Biochemist: The target is dephospho-CoA kinase, which catalyses the last step of coenzyme A synthesis.

Its sequence: MVIGLTGGIGTGKSTVSQILREKGYKVIDLDVISHEVITFPQVIEKIAENFGKEVLEKDNFGNYAVSREKLGKVIFKNKEKRLALNAIMHPEILHFMRGKILESKEESGIIFVEIQLLFEVQWEKEFDYILLVSASMDTQIQRVLKRDNRTHEEALNIINSQMSLDEKKKRSDFIIENDGNIQDLEEKIDKFLKEIVFESKNRN

The starting 80-residue minibinder: MYRSALEKLAEYLGDEDPAEVLRILLEFAQERYESARARGDGDEAEIELYAQQIEKVRSMLASGDKDEERISIAASFFLL

Predicted complex (target, then binder):
């Protein structure tokens, strides 16, 4: 059973993933996979073909690697180039993720994949269930204000830059509301785990 | 047909003010940093670089810096 774990800005998804790991569950981080994939020789070759050799740099051993700074500059203002990079990266990310999932199935019956933009990339079908870490708008705002010391309006604009939590809730199988303290969150996680273990027994 | 994380981020990064786009990227970088720290198996030096870069960029944005080249360089750190 593979569960997609997602959230929104200021919902505390990372706290949920930490608690799941402490409880002995495997949590695969898609950002780690993405950083590995961009180092693959076949990916570097495709990036050089599409973006030019100027986005590469040599390491101390004379091997070419993607310069994240040079490639980042190229894609920052160019939507078409961002989409071209995604077309190279996505098949490799999915392939490597599926390999990681297969490696992990013998260790437990339940595997989590942590992915920030699960719905935005439309990868819902890669998972048996989706767990959303949500929070009220007031909670999200206060957490962003704590980090950035910004105005309330600036925090609101940042939160509204992504798909709404209301829309994400409609597409999720399970929701954890993270508006309270750590003890409240642990209790909600335990309730979810009891429910998902029951669903695992009924799938056959 | 799947849409990528960068494709969806590309929609939010459209023709907006570059400083505002960098603010959005900074919050995604903050979430990434928190996930890496919670994971506990990452490169501690890389995690520390993320924290230092986040603070540097917050200071740059707070000062009202509008230099497009400096904003683009800062953004490139967080896009990949």

Where is the site?

Structural biologist: It is a largely helical surface, mixing the target's hydrophobic Phe76 and Leu117 with charged residues such as Asp31 and Arg147. All structures here are computer models, and the effects on binding are predicted from them rather than measured.

Biochemist: The starting design is our reference until something outranks it. What does L6V+L80Q do?

Structural biologist: It ranks worse. Binder Leu6, in helix 1, only grazes the target, while terminal Leu80 rests against target Arg68 and Leu71. The variant cannot be placed reliably, so lost hydrophobic packing is only a possible cause.

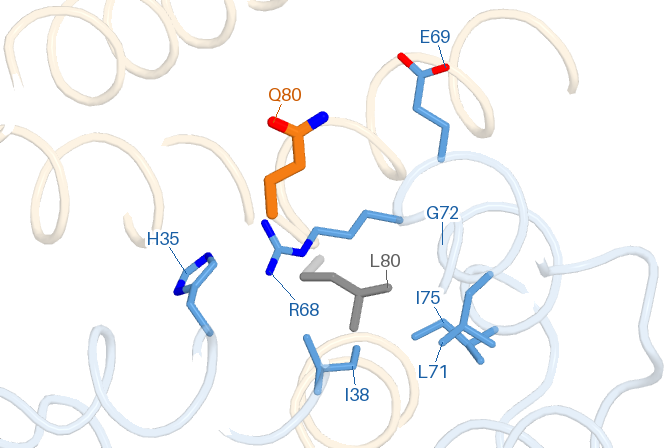
L80Q overlaid on the earlier pose near target Arg68 and Leu71, with the old side chain gray, the new orange and target residues blue. Only one of the repeated predictions is pictured each time, with dashes for its possible hydrogen bonds; only those that persist from model to model count as bonds in the text.

Biochemist: And I73Y, in helix 4?

Structural biologist: That scores below the reference. Ile73 lies against target Lys73. A bulky ring may fit poorly there, though the new arrangement is uncertain.

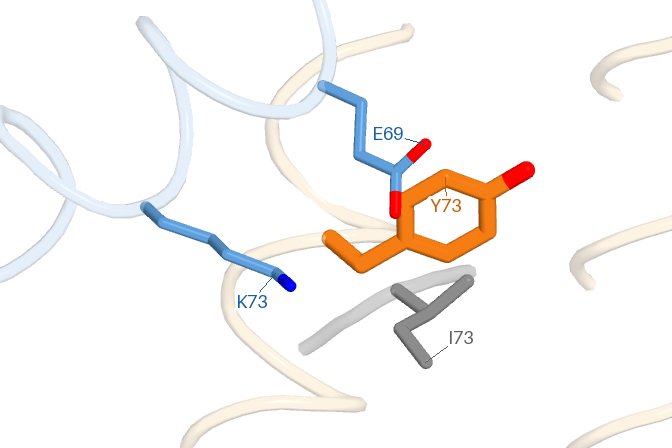
I73Y beside target Glu69 and Lys73.

Biochemist: How does Y12M+A75K fare?

Structural biologist: It comes out behind, with no dependable placement. Tyr12 in helix 1 meets target Ser161 and Gln162, and Ala75 in helix 4 meets Phe76. A long, charged lysine may suit that ring badly, but either change could be responsible.

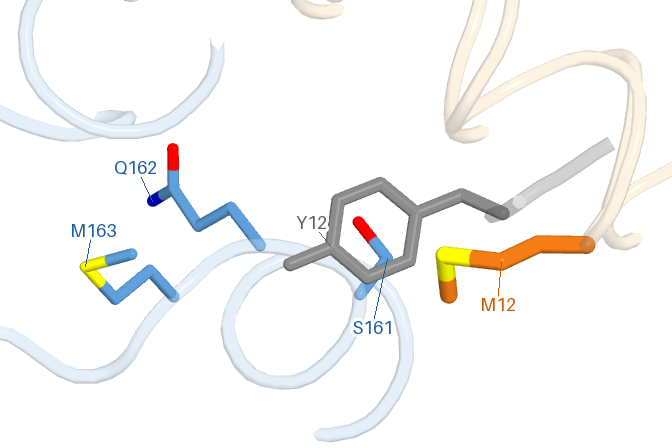
Y12M overlaid on the earlier pose near target Ser161 and Gln162.

Biochemist: What about R58K+L61P+S76N?

Structural biologist: This trial ranks worse, its geometry unresolved. In the reference, Arg58 forms a salt bridge with target Asp148, and Ser76 sits against target Glu69, Gly72 and Lys73. Leu61 has no consistent contact, but proline there could disrupt helix 3.

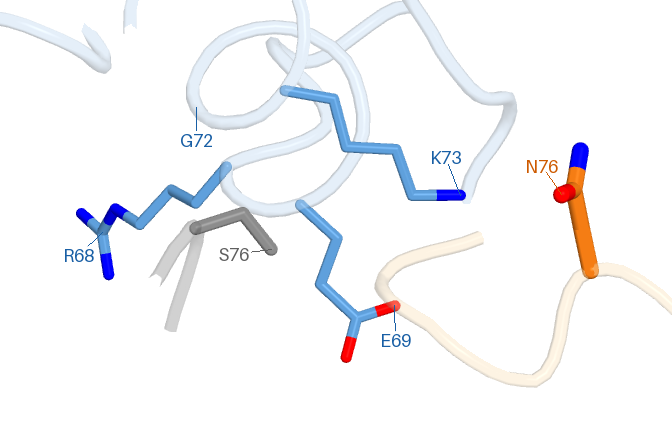
S76N overlaid on the earlier pose near target Glu69, Gly72 and Lys73.

Biochemist: And Y2R+R58E?

Structural biologist: The pair scores below the reference. It removes a ring from the opening loop, beside target Gln122 and Trp123, and reverses the charge facing target Asp148. Repulsion is plausible, but no trustworthy model shows it.

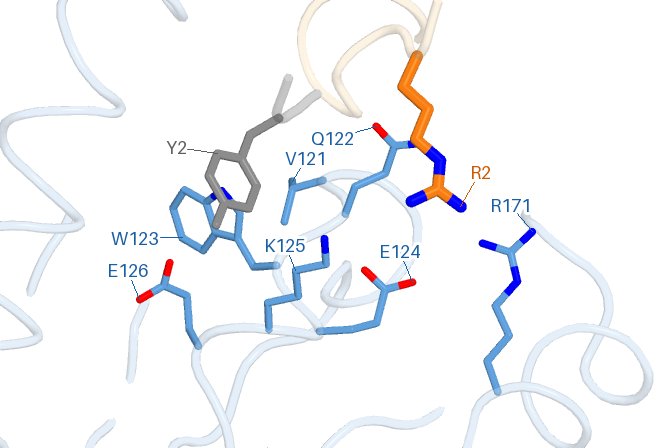
Y2R overlaid on the earlier pose near target Gln122 and Trp123.

Biochemist: What happens with R3Q+L80D, at opposite ends of the chain?

Structural biologist: It falls behind in the prediction. The original residues make backbone hydrogen bonds to target Val121 and His35, respectively. The new contacts are unclear, though aspartate seems a poor substitute for leucine's nonpolar packing.

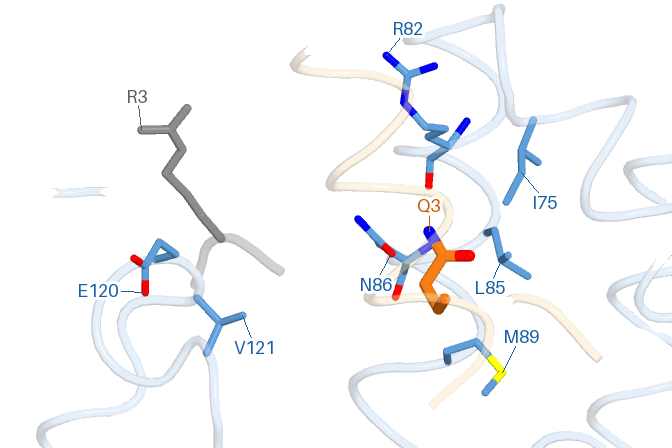
R3Q overlaid on the earlier pose near target Asn86 and Val121.

Biochemist: And A5M+P18I+I73W?

Structural biologist: It ranks worse and has no reliable placement. Ala5 in helix 1 contacts target Leu117, while Pro18 in helix 2 brushes Phe76 and Lys77. Another large ring at binder position 73 may be unwelcome, but this trial does not isolate it.

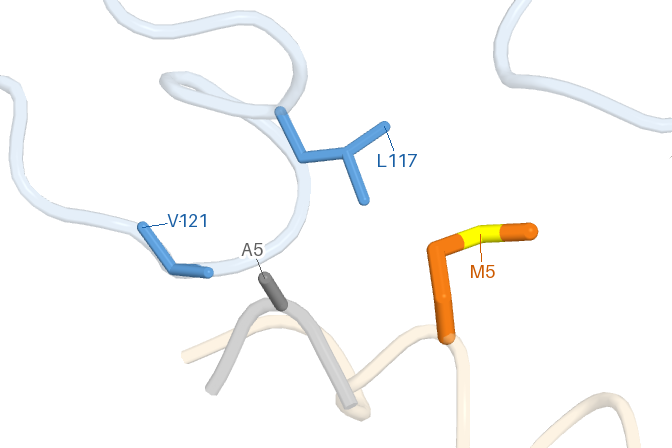
A5M overlaid on the earlier pose near target Leu117 and Val121.

Biochemist: What does R3Q+Q30H give?

Structural biologist: It comes out ahead and becomes the reference. Gln3 trades the backbone bond to target Val121 for a hydrogen bond to Asn86. In helix 2, His30 preserves the packing against target Arg147 and adds a hydrogen bond to Asp148. Elsewhere, binder Leu13 reaches target Phe76, while binder Tyr2 leaves Trp123. Either change may supply the gain.

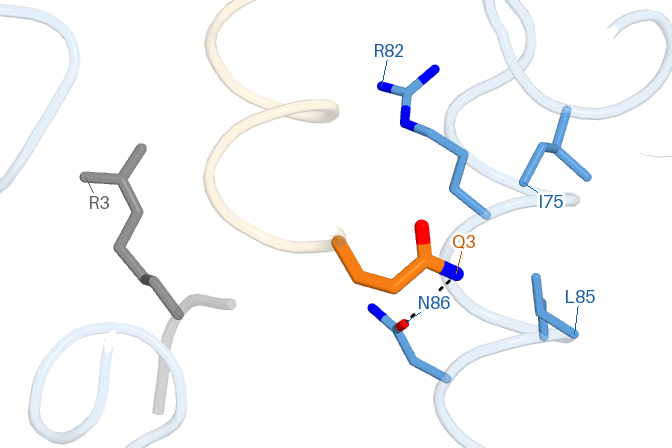
R3Q near target Arg82 and Asn86, with the old binder overlaid on the new pose.

Biochemist: How about E7K+L26V?

Structural biologist: That scores below the new reference. Glu7 in helix 1 skims target Arg82, and Leu26 in helix 2 leans on Asp148. Lysine might repel the arginine, and valine favors helices less than leucine, but the variant's position is uncertain.

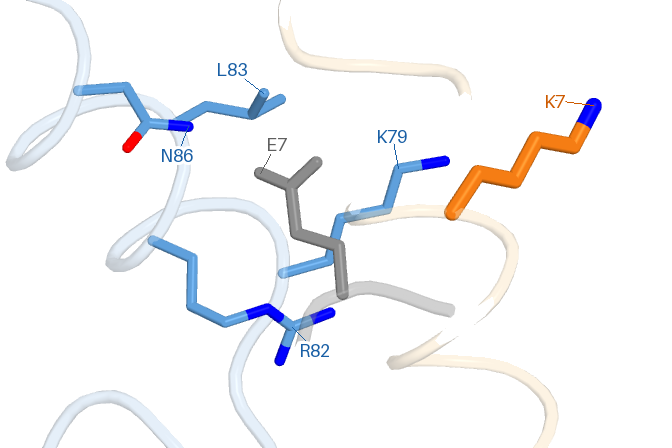
E7K overlaid on the earlier pose near target Arg82 and Asn86.

Biochemist: And L80Q alone?

Structural biologist: It ranks worse. Leu80 now nestles against target Ile38. Although the variant has no convincing placement, this single change suggests that the position prefers a hydrophobic side chain.

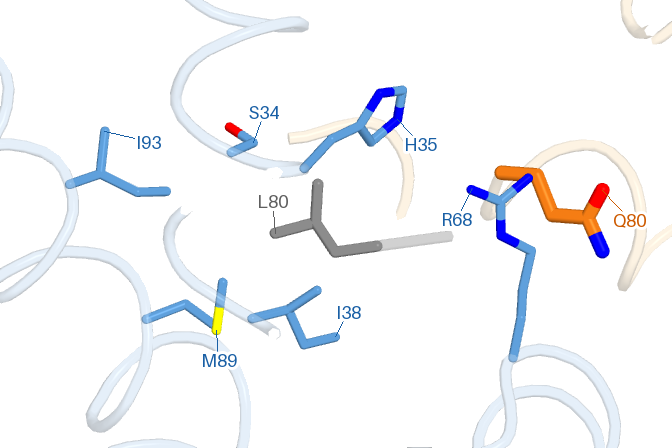
L80Q overlaid on the earlier pose near target Ile38 and Ile93.

Biochemist: What about R32A+L80F?

Structural biologist: It comes out about level, so the reference stays. Ala32 in helix 2 gives up a salt bridge to target Asp31, while Phe80 settles among target Ile38, Arg68, Leu71, Ile75 and Leu85. A loss and a gain may be cancelling.

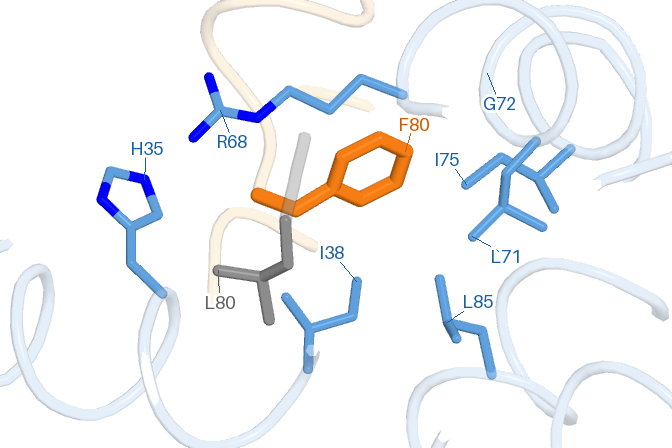
L80F among target Ile38, Leu71, Ile75 and Leu85.

Biochemist: And Y2P+R23N?

Structural biologist: This scores above the reference and replaces it. Neither residue at binder position 2 holds a consistent contact here. In helix 2, Asn23 exchanges a salt bridge with target Glu154 for hydrogen bonds to Arg150 and packing against Ile158. A neutral amide may suit Arg150 better than another arginine, although proline could also contribute.

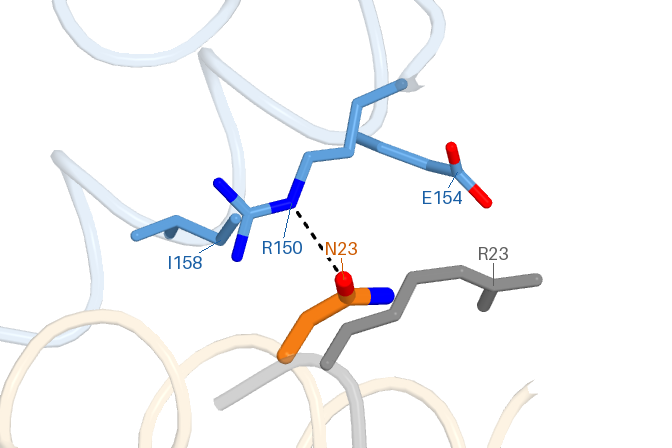
R23N beside target Arg150, Glu154 and Ile158.

Biochemist: What does R39H do in helix 2?

Structural biologist: It comes out behind. His39 hydrogen-bonds to target Arg21 and Asp29, but loses arginine's salt bridge to Asp29 and its contact with Val32. Charge and reach seem to outweigh the polar contacts gained here and elsewhere.

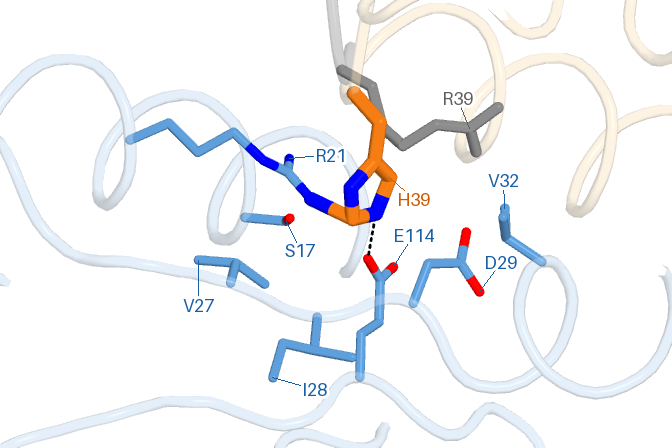
R39H beside target Arg21, Asp29 and Val32.

Biochemist: And M1E+E7D+S72A?

Structural biologist: It ranks far better and becomes the reference. Asp7 retains the salt bridge to target Arg82 and adds a hydrogen bond to Asn86. Glu1 makes glancing contact where methionine had nothing steady, and Ala72 in helix 4 meets target Phe76 as serine did. Alanine may better suit both helix and ring, and binder Gln3, Tyr12 and Glu31 gain bonds to the target backbone, but no single change can be credited.

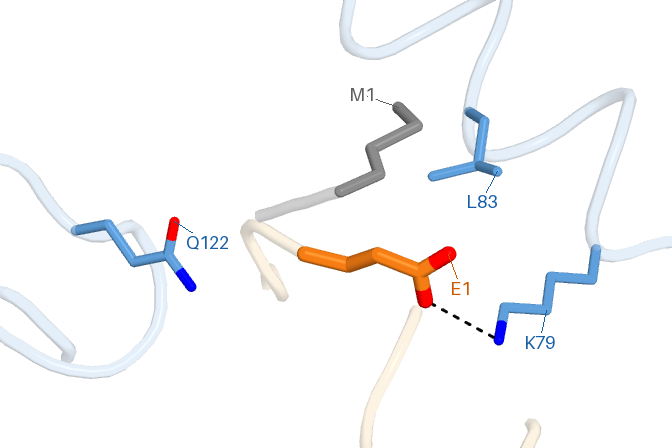
M1E near target Lys79, Leu83 and Gln122, with the old binder overlaid on the new pose.

Biochemist: How does E46F fare, in helix 3?

Structural biologist: It scores above the reference and is kept. Glu46 hydrogen-bonds to target His35 and touches Val32, but sits near the like-charged Asp31. Phe46 lies against both Val32 and His35, probably relieving repulsion while adding nonpolar contact.

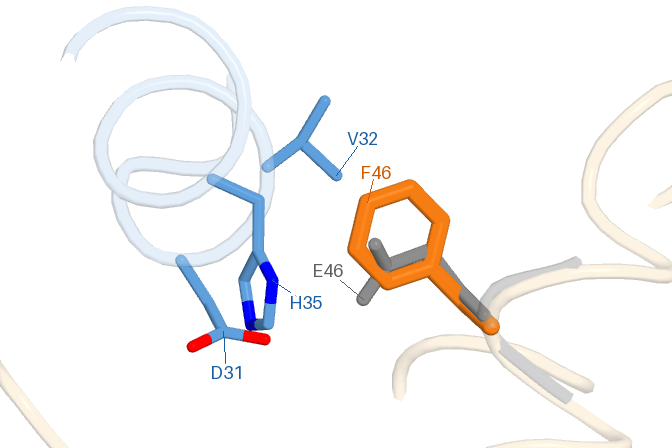
E46F beside target Asp31, Val32 and His35.

Biochemist: Which design is best overall?

Structural biologist: The one carrying M1E+Y2P+R3Q+E7D+R23N+Q30H+E46F+S72A, which ranks far better than the start and has a confidently predicted interface.

Its sequence: EPQSALDKLAEYLGDEDPAEVLNILLEFAHERYESARARGDGDEAFIELYAQQIEKVRSMLASGDKDEERIAIAASFFLL

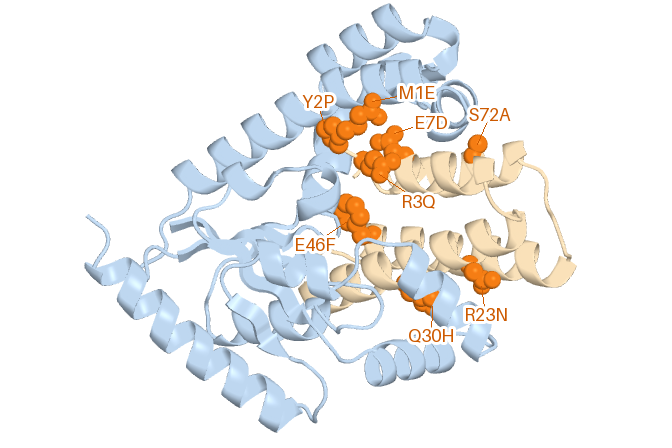
The final complex, with the target pale blue, the binder pale orange and side chains that differ from the start as orange spheres.

Biochemist: So what does this target want from a binder?

Structural biologist: The predictions favor nonpolar side chains around target Phe76, supplied by binder Leu6, Leu9, Ala10, Leu13, Ile71, Ala72 and Ala75. They also favor a hydrophobic residue at binder position 80 and phenylalanine over glutamate at 46.

Around that packing, the favored design matches charges. Binder Asp7 and Glu11 face target Arg82, and binder Glu27 and Glu34 face Arg147. Binder Arg32, Arg39 and Arg58 pair with target Asp31, Asp29 and Asp148, respectively. Binder Asn23 and His30 provide hydrogen bonds, though neither change is tested alone.

The single changes argue against glutamine at binder position 80, tyrosine at 73 and histidine at 39. More tentatively, the combined ones argue against proline within helix 3 and charge reversals at 7 or 58.